The target is a polyketide cyclase from Actinomycetes.

Target sequence: MTEPIYVETHVRAPLDRVWELTQDTELHPRWDARFSRITPVEELAGGGYRFRYELRLPLHTLAGTGTSLGERHRPDGTRTSALRFTTPDRLSPLGPGRGYWRYVPTADGVTFVTGYDYAPGWGSVLDRLVLRHVVGWLTAWSFDRLRIWAETGTEPERWPLASVLAVWRPDRPRASRCRRAPGARRRPRTDPAPSVMDDAPATLDQLEAP

Starting minibinder sequence: MRELTDEDRARLTRALKEAFATFLRGEPIRSFFQIMNAVHEIADGDPELKLILIGSAFTRFFQYLDGDPDEVLEELSR

A model of the two together, with the target as the first chain:
């Protein structure tokens, strides 16, 4: 049994800036190596939308659809955006899944969090031993590239994925700068969450499939 | 597919650490073949296991690349 993917990074930049860089479909693929293109296709009642996503690989372009389930803004400034995704592509290592992004304001910026899970498209053994680690790493690496962009202005194109090989560059993106598990000591047990978008990673189990 | 033993996992880990040190000395092709040779020996003719080991080995090698090279090299000296 595999665990949902969790990535957390602290960004010393205004929440609105991180929101812009992550929610704008033209800006999102620039930092997020999991996507080559994101195209909105339809607005939904209730403020969500449907989109198409693509990831170009050397021999194949993975494609699928996602649905933004909406966003919630809490009085303390925390924002949460949730989505689900699916693909008809039989070559996709990721089957249907769901996830969220959370933006928690801090004294000097924002803690940016994702949690998500997916059905293993290539079977549970390969996913557990290889693919879940690759996808988790790529998410964390992408988050660090976003952090660099938001904090310093250095655009993501400065750090292509191949920069992982530039081991002697201390300013390169590194997945290891991100936290990969929730801080259990950081969050005491609280009252039950009022909506699926309030608590991670528990909210993954509350998201409805279509 | 046969199951990996603790000895197999230790052999792979040692090979990965040596391959990383080789990479840092500027010999990336030799580093690649150090990994592939270890995978070949552990898989022992099992093609399904070999595929999984290739994926796992290179995933783990990227984790070394992600780290601080001085810290990784120090760990290799243990």

Nothing here is measured: every structure and every effect on binding is a prediction.

What happens when the binder takes S to M at position 56 and T to L at position 59, both in helix 3? S56 grazes the target's L129 and V130, and T59 rests on target V134.

Result: Computed binding goes up, and this mutant becomes the baseline. M56 still only grazes, but L59 covers target H133 as well as V134, and binder D66 gains a backbone hydrogen bond to target R174. Leucine's larger nonpolar surface may help, though neither mutation is tested alone.

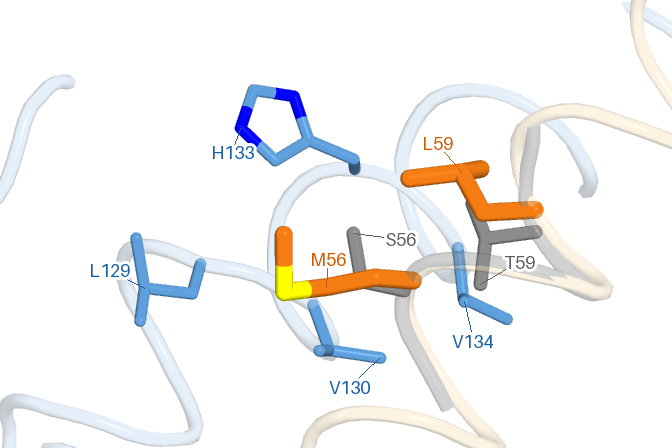
T59L and S56M near target L129, V130, H133 and V134, with old side chains gray, new ones orange and target residues blue. Only one of the repeated predictions is pictured each time, with dashes for its possible hydrogen bonds; the text goes by what most predictions agree on, which may be fewer bonds.

What does I to T at position 54 do? This helix 3 residue has no steady target contact.

Result: The mutant is expected to be a stronger binder and is carried forward. T54 makes no contact either, but binder I52 now reaches target L126, suggesting an indirect effect.

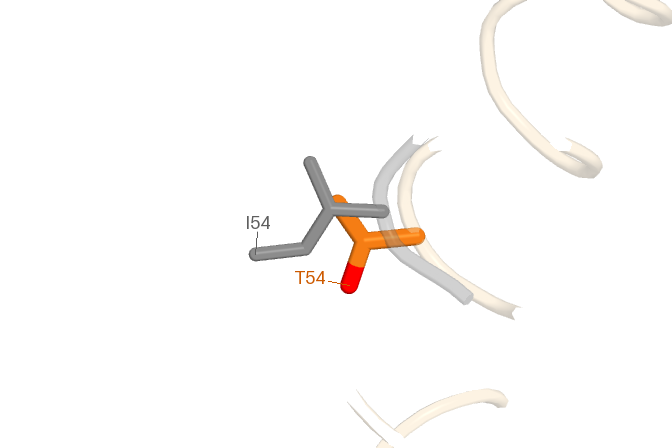
I54T, with no target residue close enough to draw.

How does the binder respond to F to H at position 23, I to D at position 29 and M to V at position 56? F23, in helix 1, lies against target L165 and V167. I29, in helix 2, lacks target contacts, and M56 brushes target L129 and V130.

Result: Computed binding stays about level, so the baseline stands. H23 keeps both contacts and hydrogen-bonds to the backbone of L165, so its ring may stand in for phenylalanine here. D29 and V56 add no contacts.

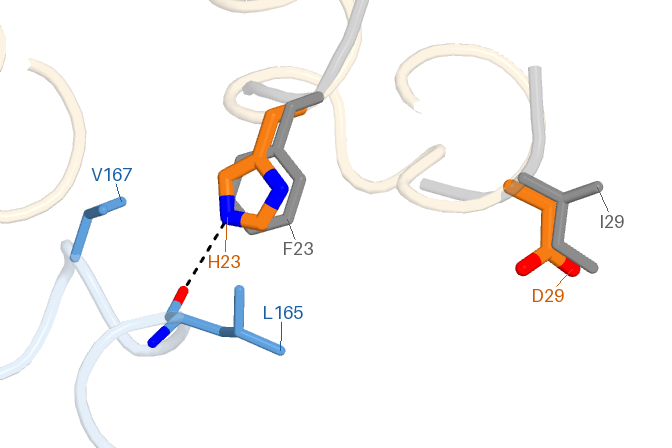
F23H and I29D, with target L165 and V167.

What about F to L at position 23, replacing the ring that meets target L165 and V167?

Result: Computed binding goes down, and F23 stays. L23 loses V167 and hardly reaches L165. Leucine is hydrophobic too, but apparently lacks the shape to span both.

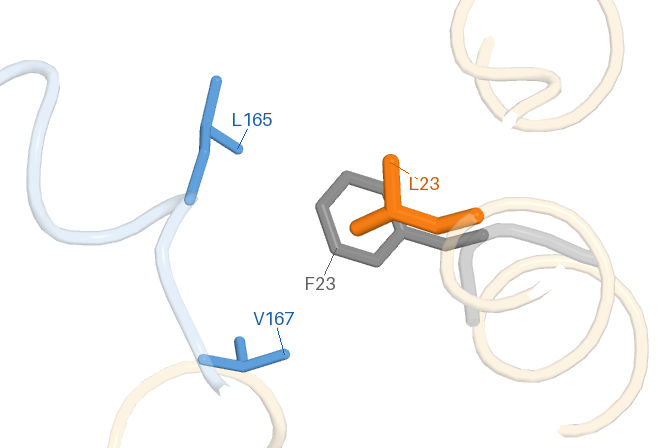
F23L beside target L165 and V167.

What comes of F to M at position 23 with F to Q at position 62? F23 spans target L165 and V167, while F62, in helix 3, skims target W137.

Result: This mutant is expected to be a much weaker binder and is dropped. M23 holds only L165, while Q62 settles against W137. Losing either aromatic ring, or both, could be responsible.

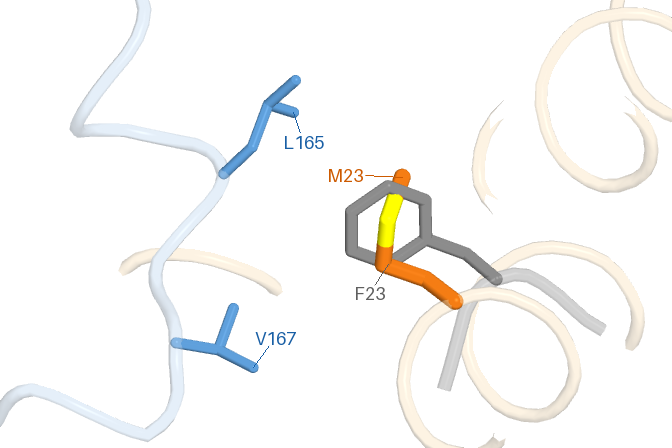
F23M beside target L165 and V167.

What if helix 3 takes G to A at position 55 and L to M at position 59? G55 lightly touches target V130, and L59 covers target H133 and V134.

Result: Computed binding goes down, leaving the baseline in place. Both new side chains press on V130, and M59 keeps leucine's partners. However, binder I52 loses target L126, and binder D66 loses its backbone bond to target R174. Bulk near V130 may shift the helix.

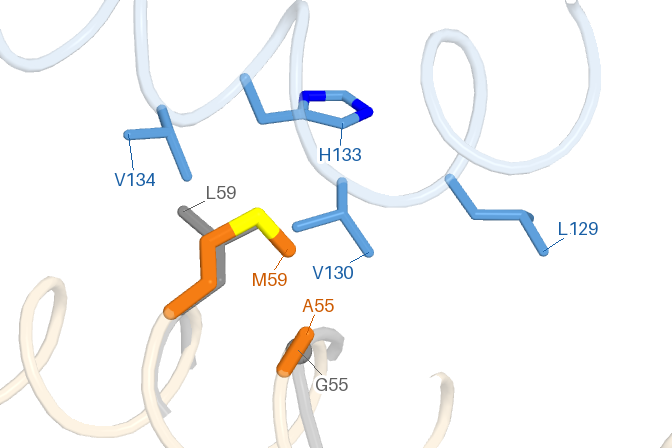
L59M and G55A near target L129, V130, H133 and V134.

What follows from A to V at position 21 and K to H at position 50? Neither residue, in helices 1 and 3 respectively, has a steady target contact.

Result: Computed binding goes up, making this the new baseline. V21 and H50 also stay clear of the target, so contacts do not explain the gain.

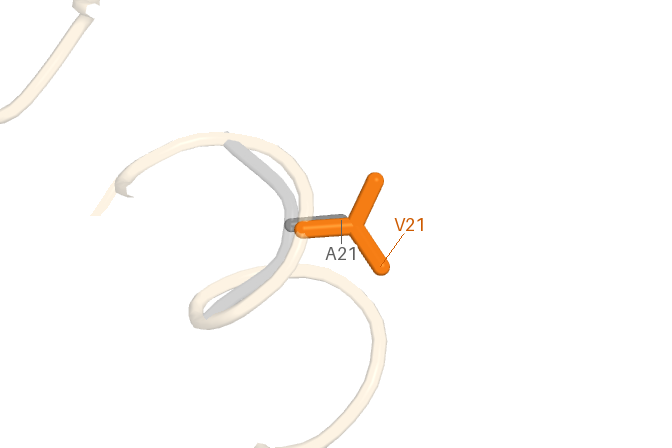
A21V, with no target residue within drawing range.

How do F to V at position 32, I to M at position 52 and L to I at position 59 fare together? F32, in helix 2, has no steady contact. In helix 3, I52 sits on target L126 and L129, and L59 on target H133 and V134.

Result: Computed binding goes down sharply, and none is kept. M52 trades L129 for target V125, I59 adds target V130, and V32 touches nothing on the target. Altered fit along helix 3 or poorer packing within the binder could be the cause.

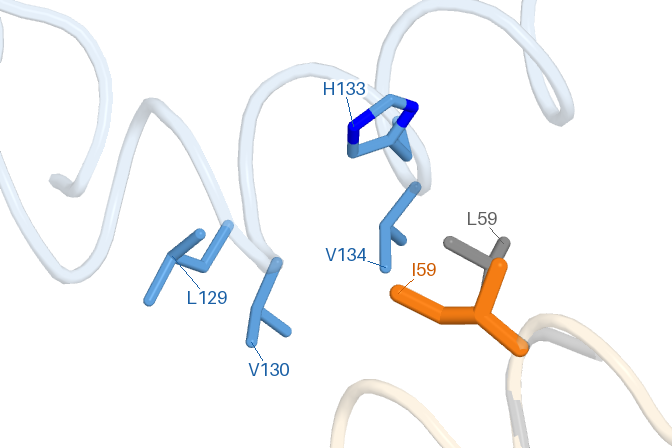
L59I near target L129, V130, H133 and V134.

What is the effect of F to H at position 23, G to D at position 26 and E to D at position 74? F23 contacts target L165 and V167. G26, in a loop, and E74, in helix 4, have no steady partners on the target.

Result: The mutant is expected to be a weaker binder and is set aside. H23 repeats its earlier contacts, and neither aspartate meets the target. Binder D66 loses its backbone bond to target R172, and binder P69 leaves target W168. Since H23 was tolerated in other company, the aspartates may contribute, perhaps by restricting the loop at position 26.

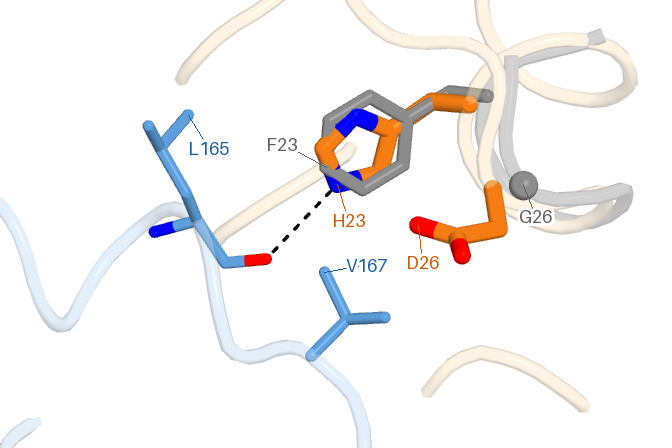
F23H and G26D, with target L165 and V167.

What does L to F at position 24 bring? L24, in helix 1, leans on target W168.

Result: Computed binding goes down steeply, so L24 remains. F24 meets target V167 instead, binder P69 also loses W168, and binder D66 loses its backbone bond to target R172. The larger ring probably disturbs the fit against this target loop.

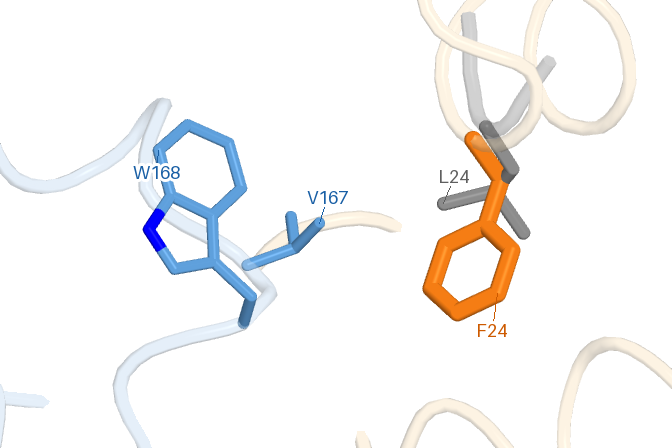
L24F beside target V167 and W168.

What happens with R to E at position 11 and M to Q at position 56? R11, in helix 1, has no steady target contact, and M56 grazes target L129 and V130.

Result: Computed binding is essentially unchanged, and so is the baseline. Q56 hydrogen-bonds to the backbone of L129, while E11 makes no contact.

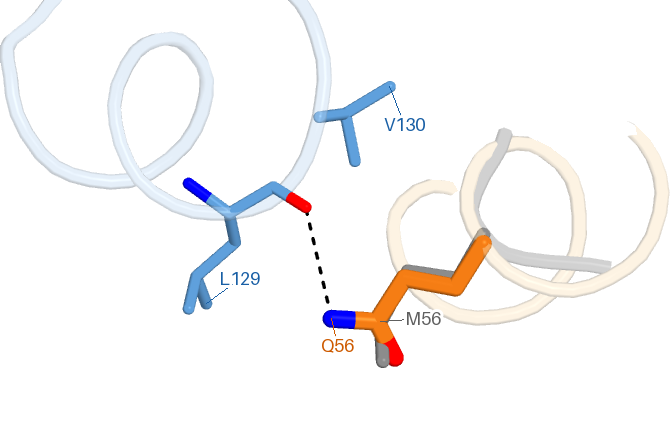
M56Q, from the double mutant, beside target L129 and V130.

And M to Q at position 56 alone, replacing that light touch on target L129 and V130?

Result: Computed binding holds steady, and M56 is retained. The bond to L129 recurs, and binder L51 reaches target L126. The new bond may merely repay the water that glutamine's amide gives up.

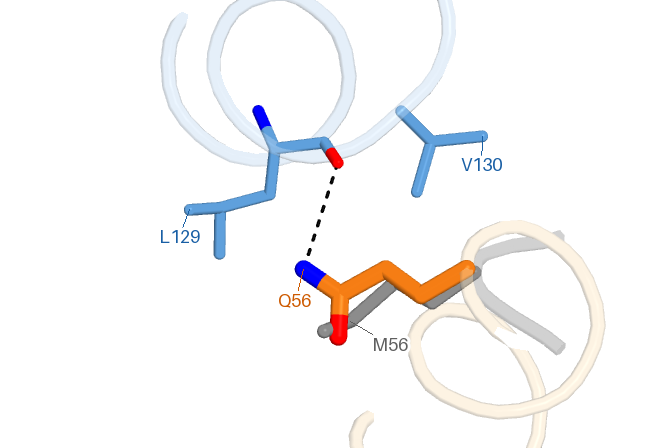
M56Q alone beside target L129 and V130.

What if E to A at position 48 accompanies M to Q at position 56? E48, in helix 3, is off the interface, and M56 skims target L129 and V130.

Result: The mutant is expected to bind about as well as the baseline, which stays. Q56 again bonds to L129 and A48 makes no contact, so the charge at position 48 seems unimportant.

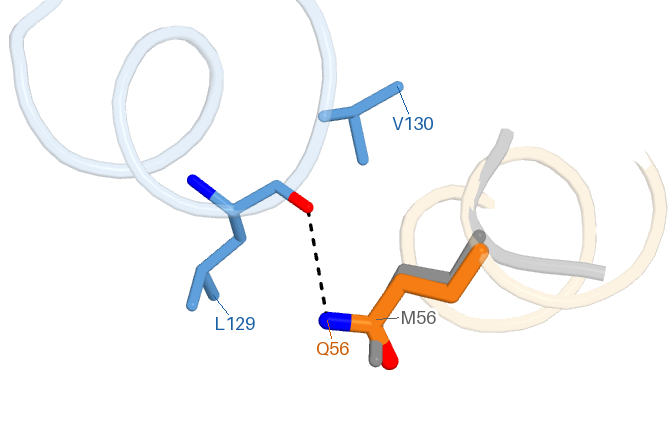
M56Q, from the mutant with E48A, beside target L129 and V130.

How about P to R at position 47, M to Q at position 56 and Q to D at position 63? Of these helix 3 residues, only M56 touches the target, lightly, at L129 and V130.

Result: Computed binding goes up, and all three enter the baseline. R47 makes no contact, Q56 only grazes its neighbours, D63 brushes target W137, and binder L59 adds target V130. Because Q56 alone made little difference, the gain probably involves R47 or D63.

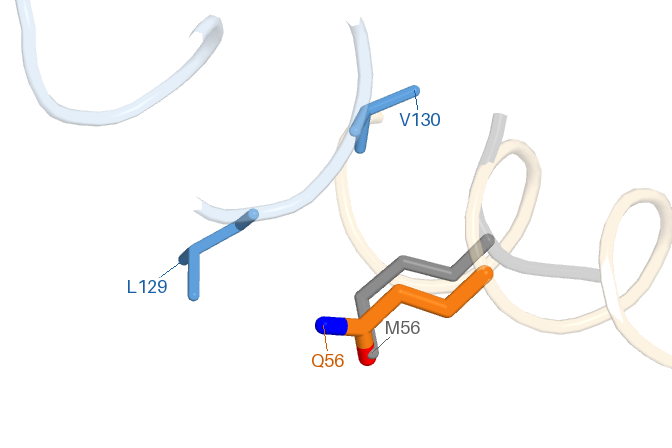
M56Q, from the triple mutant, beside target L129 and V130.

What do Q to Y at position 56 and P to L at position 69 do? Q56 grazes target L129 and V130, and P69, in helix 4, nestles against target V167 and W168.

Result: A much weaker binder is expected, and the mutant is discarded. Y56 still only grazes, while L69 loses W168. Binder F23, L24 and D66 lose their links to target V167, W168 and R172 respectively, although binder L65 gains target L165 and D66 gains target W137. Proline's rigid ring may organize this region, but its role is not isolated.

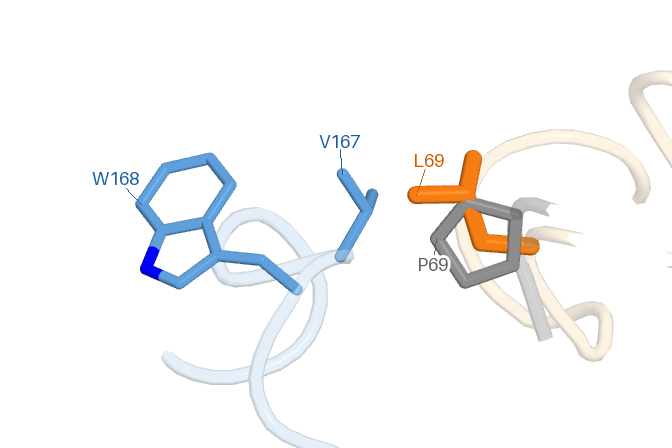
P69L beside target V167 and W168.

What comes of F to Y at position 32, I to L at position 52 and D to E at position 68? F32 now skims target L165, I52 covers target L126, L129 and V130, and loop residue D68 brushes target R174.

Result: Computed binding goes down, and the baseline holds. Y32 leaves the target, L52 loses V130, and E68 lightly touches target P170 and R174. Reduced hydrophobic contact is a plausible cause.

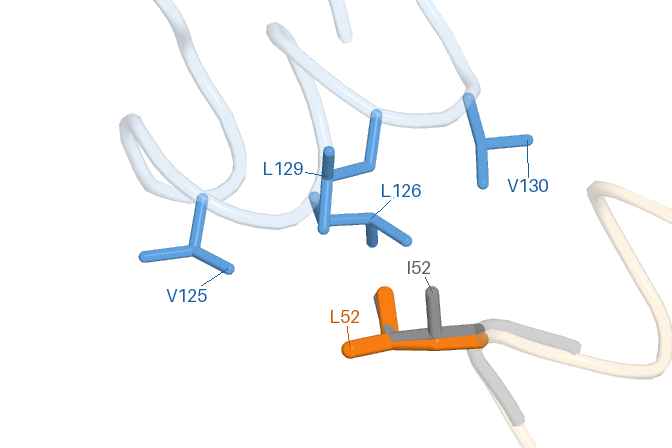
I52L near target V125, L126, L129 and V130.

What does D to Y at position 66 do? D66, at the end of helix 3, lies against target R174 and A175. It makes backbone hydrogen bonds to target R172 and R174, and also bonds to S176 and the backbones of A175 and S176.

Result: Computed binding goes far down, and D66 stays. The mutant cannot be placed reliably on the target, so its contacts are unknown. Tyrosine is probably too bulky and cannot reproduce the short carboxylate's bonds.

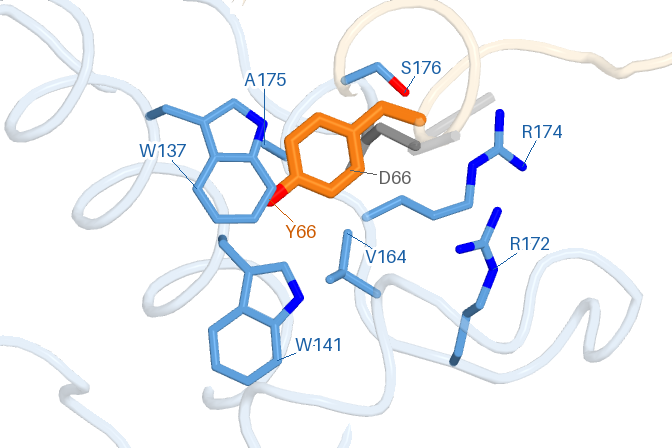
D66Y, overlaid on the baseline's pose, with target W137, W141, V164, R172, R174, A175 and S176.

The best design overall carries A21V, P47R, K50H, I54T, S56Q, T59L and Q63D. It is expected to be a much stronger binder than the start, and its interface is predicted with confidence.

Final sequence: MRELTDEDRARLTRALKEAFVTFLRGEPIRSFFQIMNAVHEIADGDRELHLILTGQAFLRFFDYLDGDPDEVLEELSR

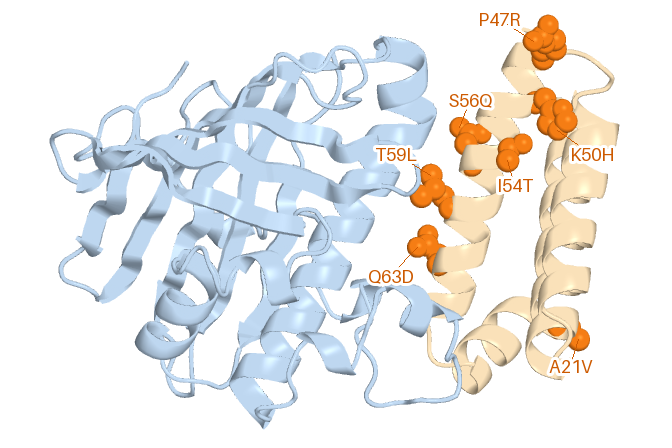
The final complex, target pale blue and binder pale orange, with side chains that differ from the start as orange spheres.

Against this target, the predictions favor hydrophobic side chains of particular shapes around a polar anchor. The anchor is binder D66, bonded to target R172 and R174 through S176, with binder L65 and G67 adding backbone bonds to R172. On the target's helical patch, they favor binder I52 against L126, L129 and V130, and binder L59 against V130, H133 and V134. Across target V164, L165, V167 and W168, they favor a ring at binder position 23, preferably phenylalanine, together with L24, F62, L65 and P69. Position 56 tolerates several side chains, and positions away from the interface can matter too.

The predictions argue against leucine at position 23, phenylalanine at 24 and tyrosine at 66. Replacements for I52, L59, F62 and P69 also fare poorly, though only in combinations. An extra contact or hydrogen bond does not by itself promise higher computed binding, especially when the hold on target W168 or R172 slips.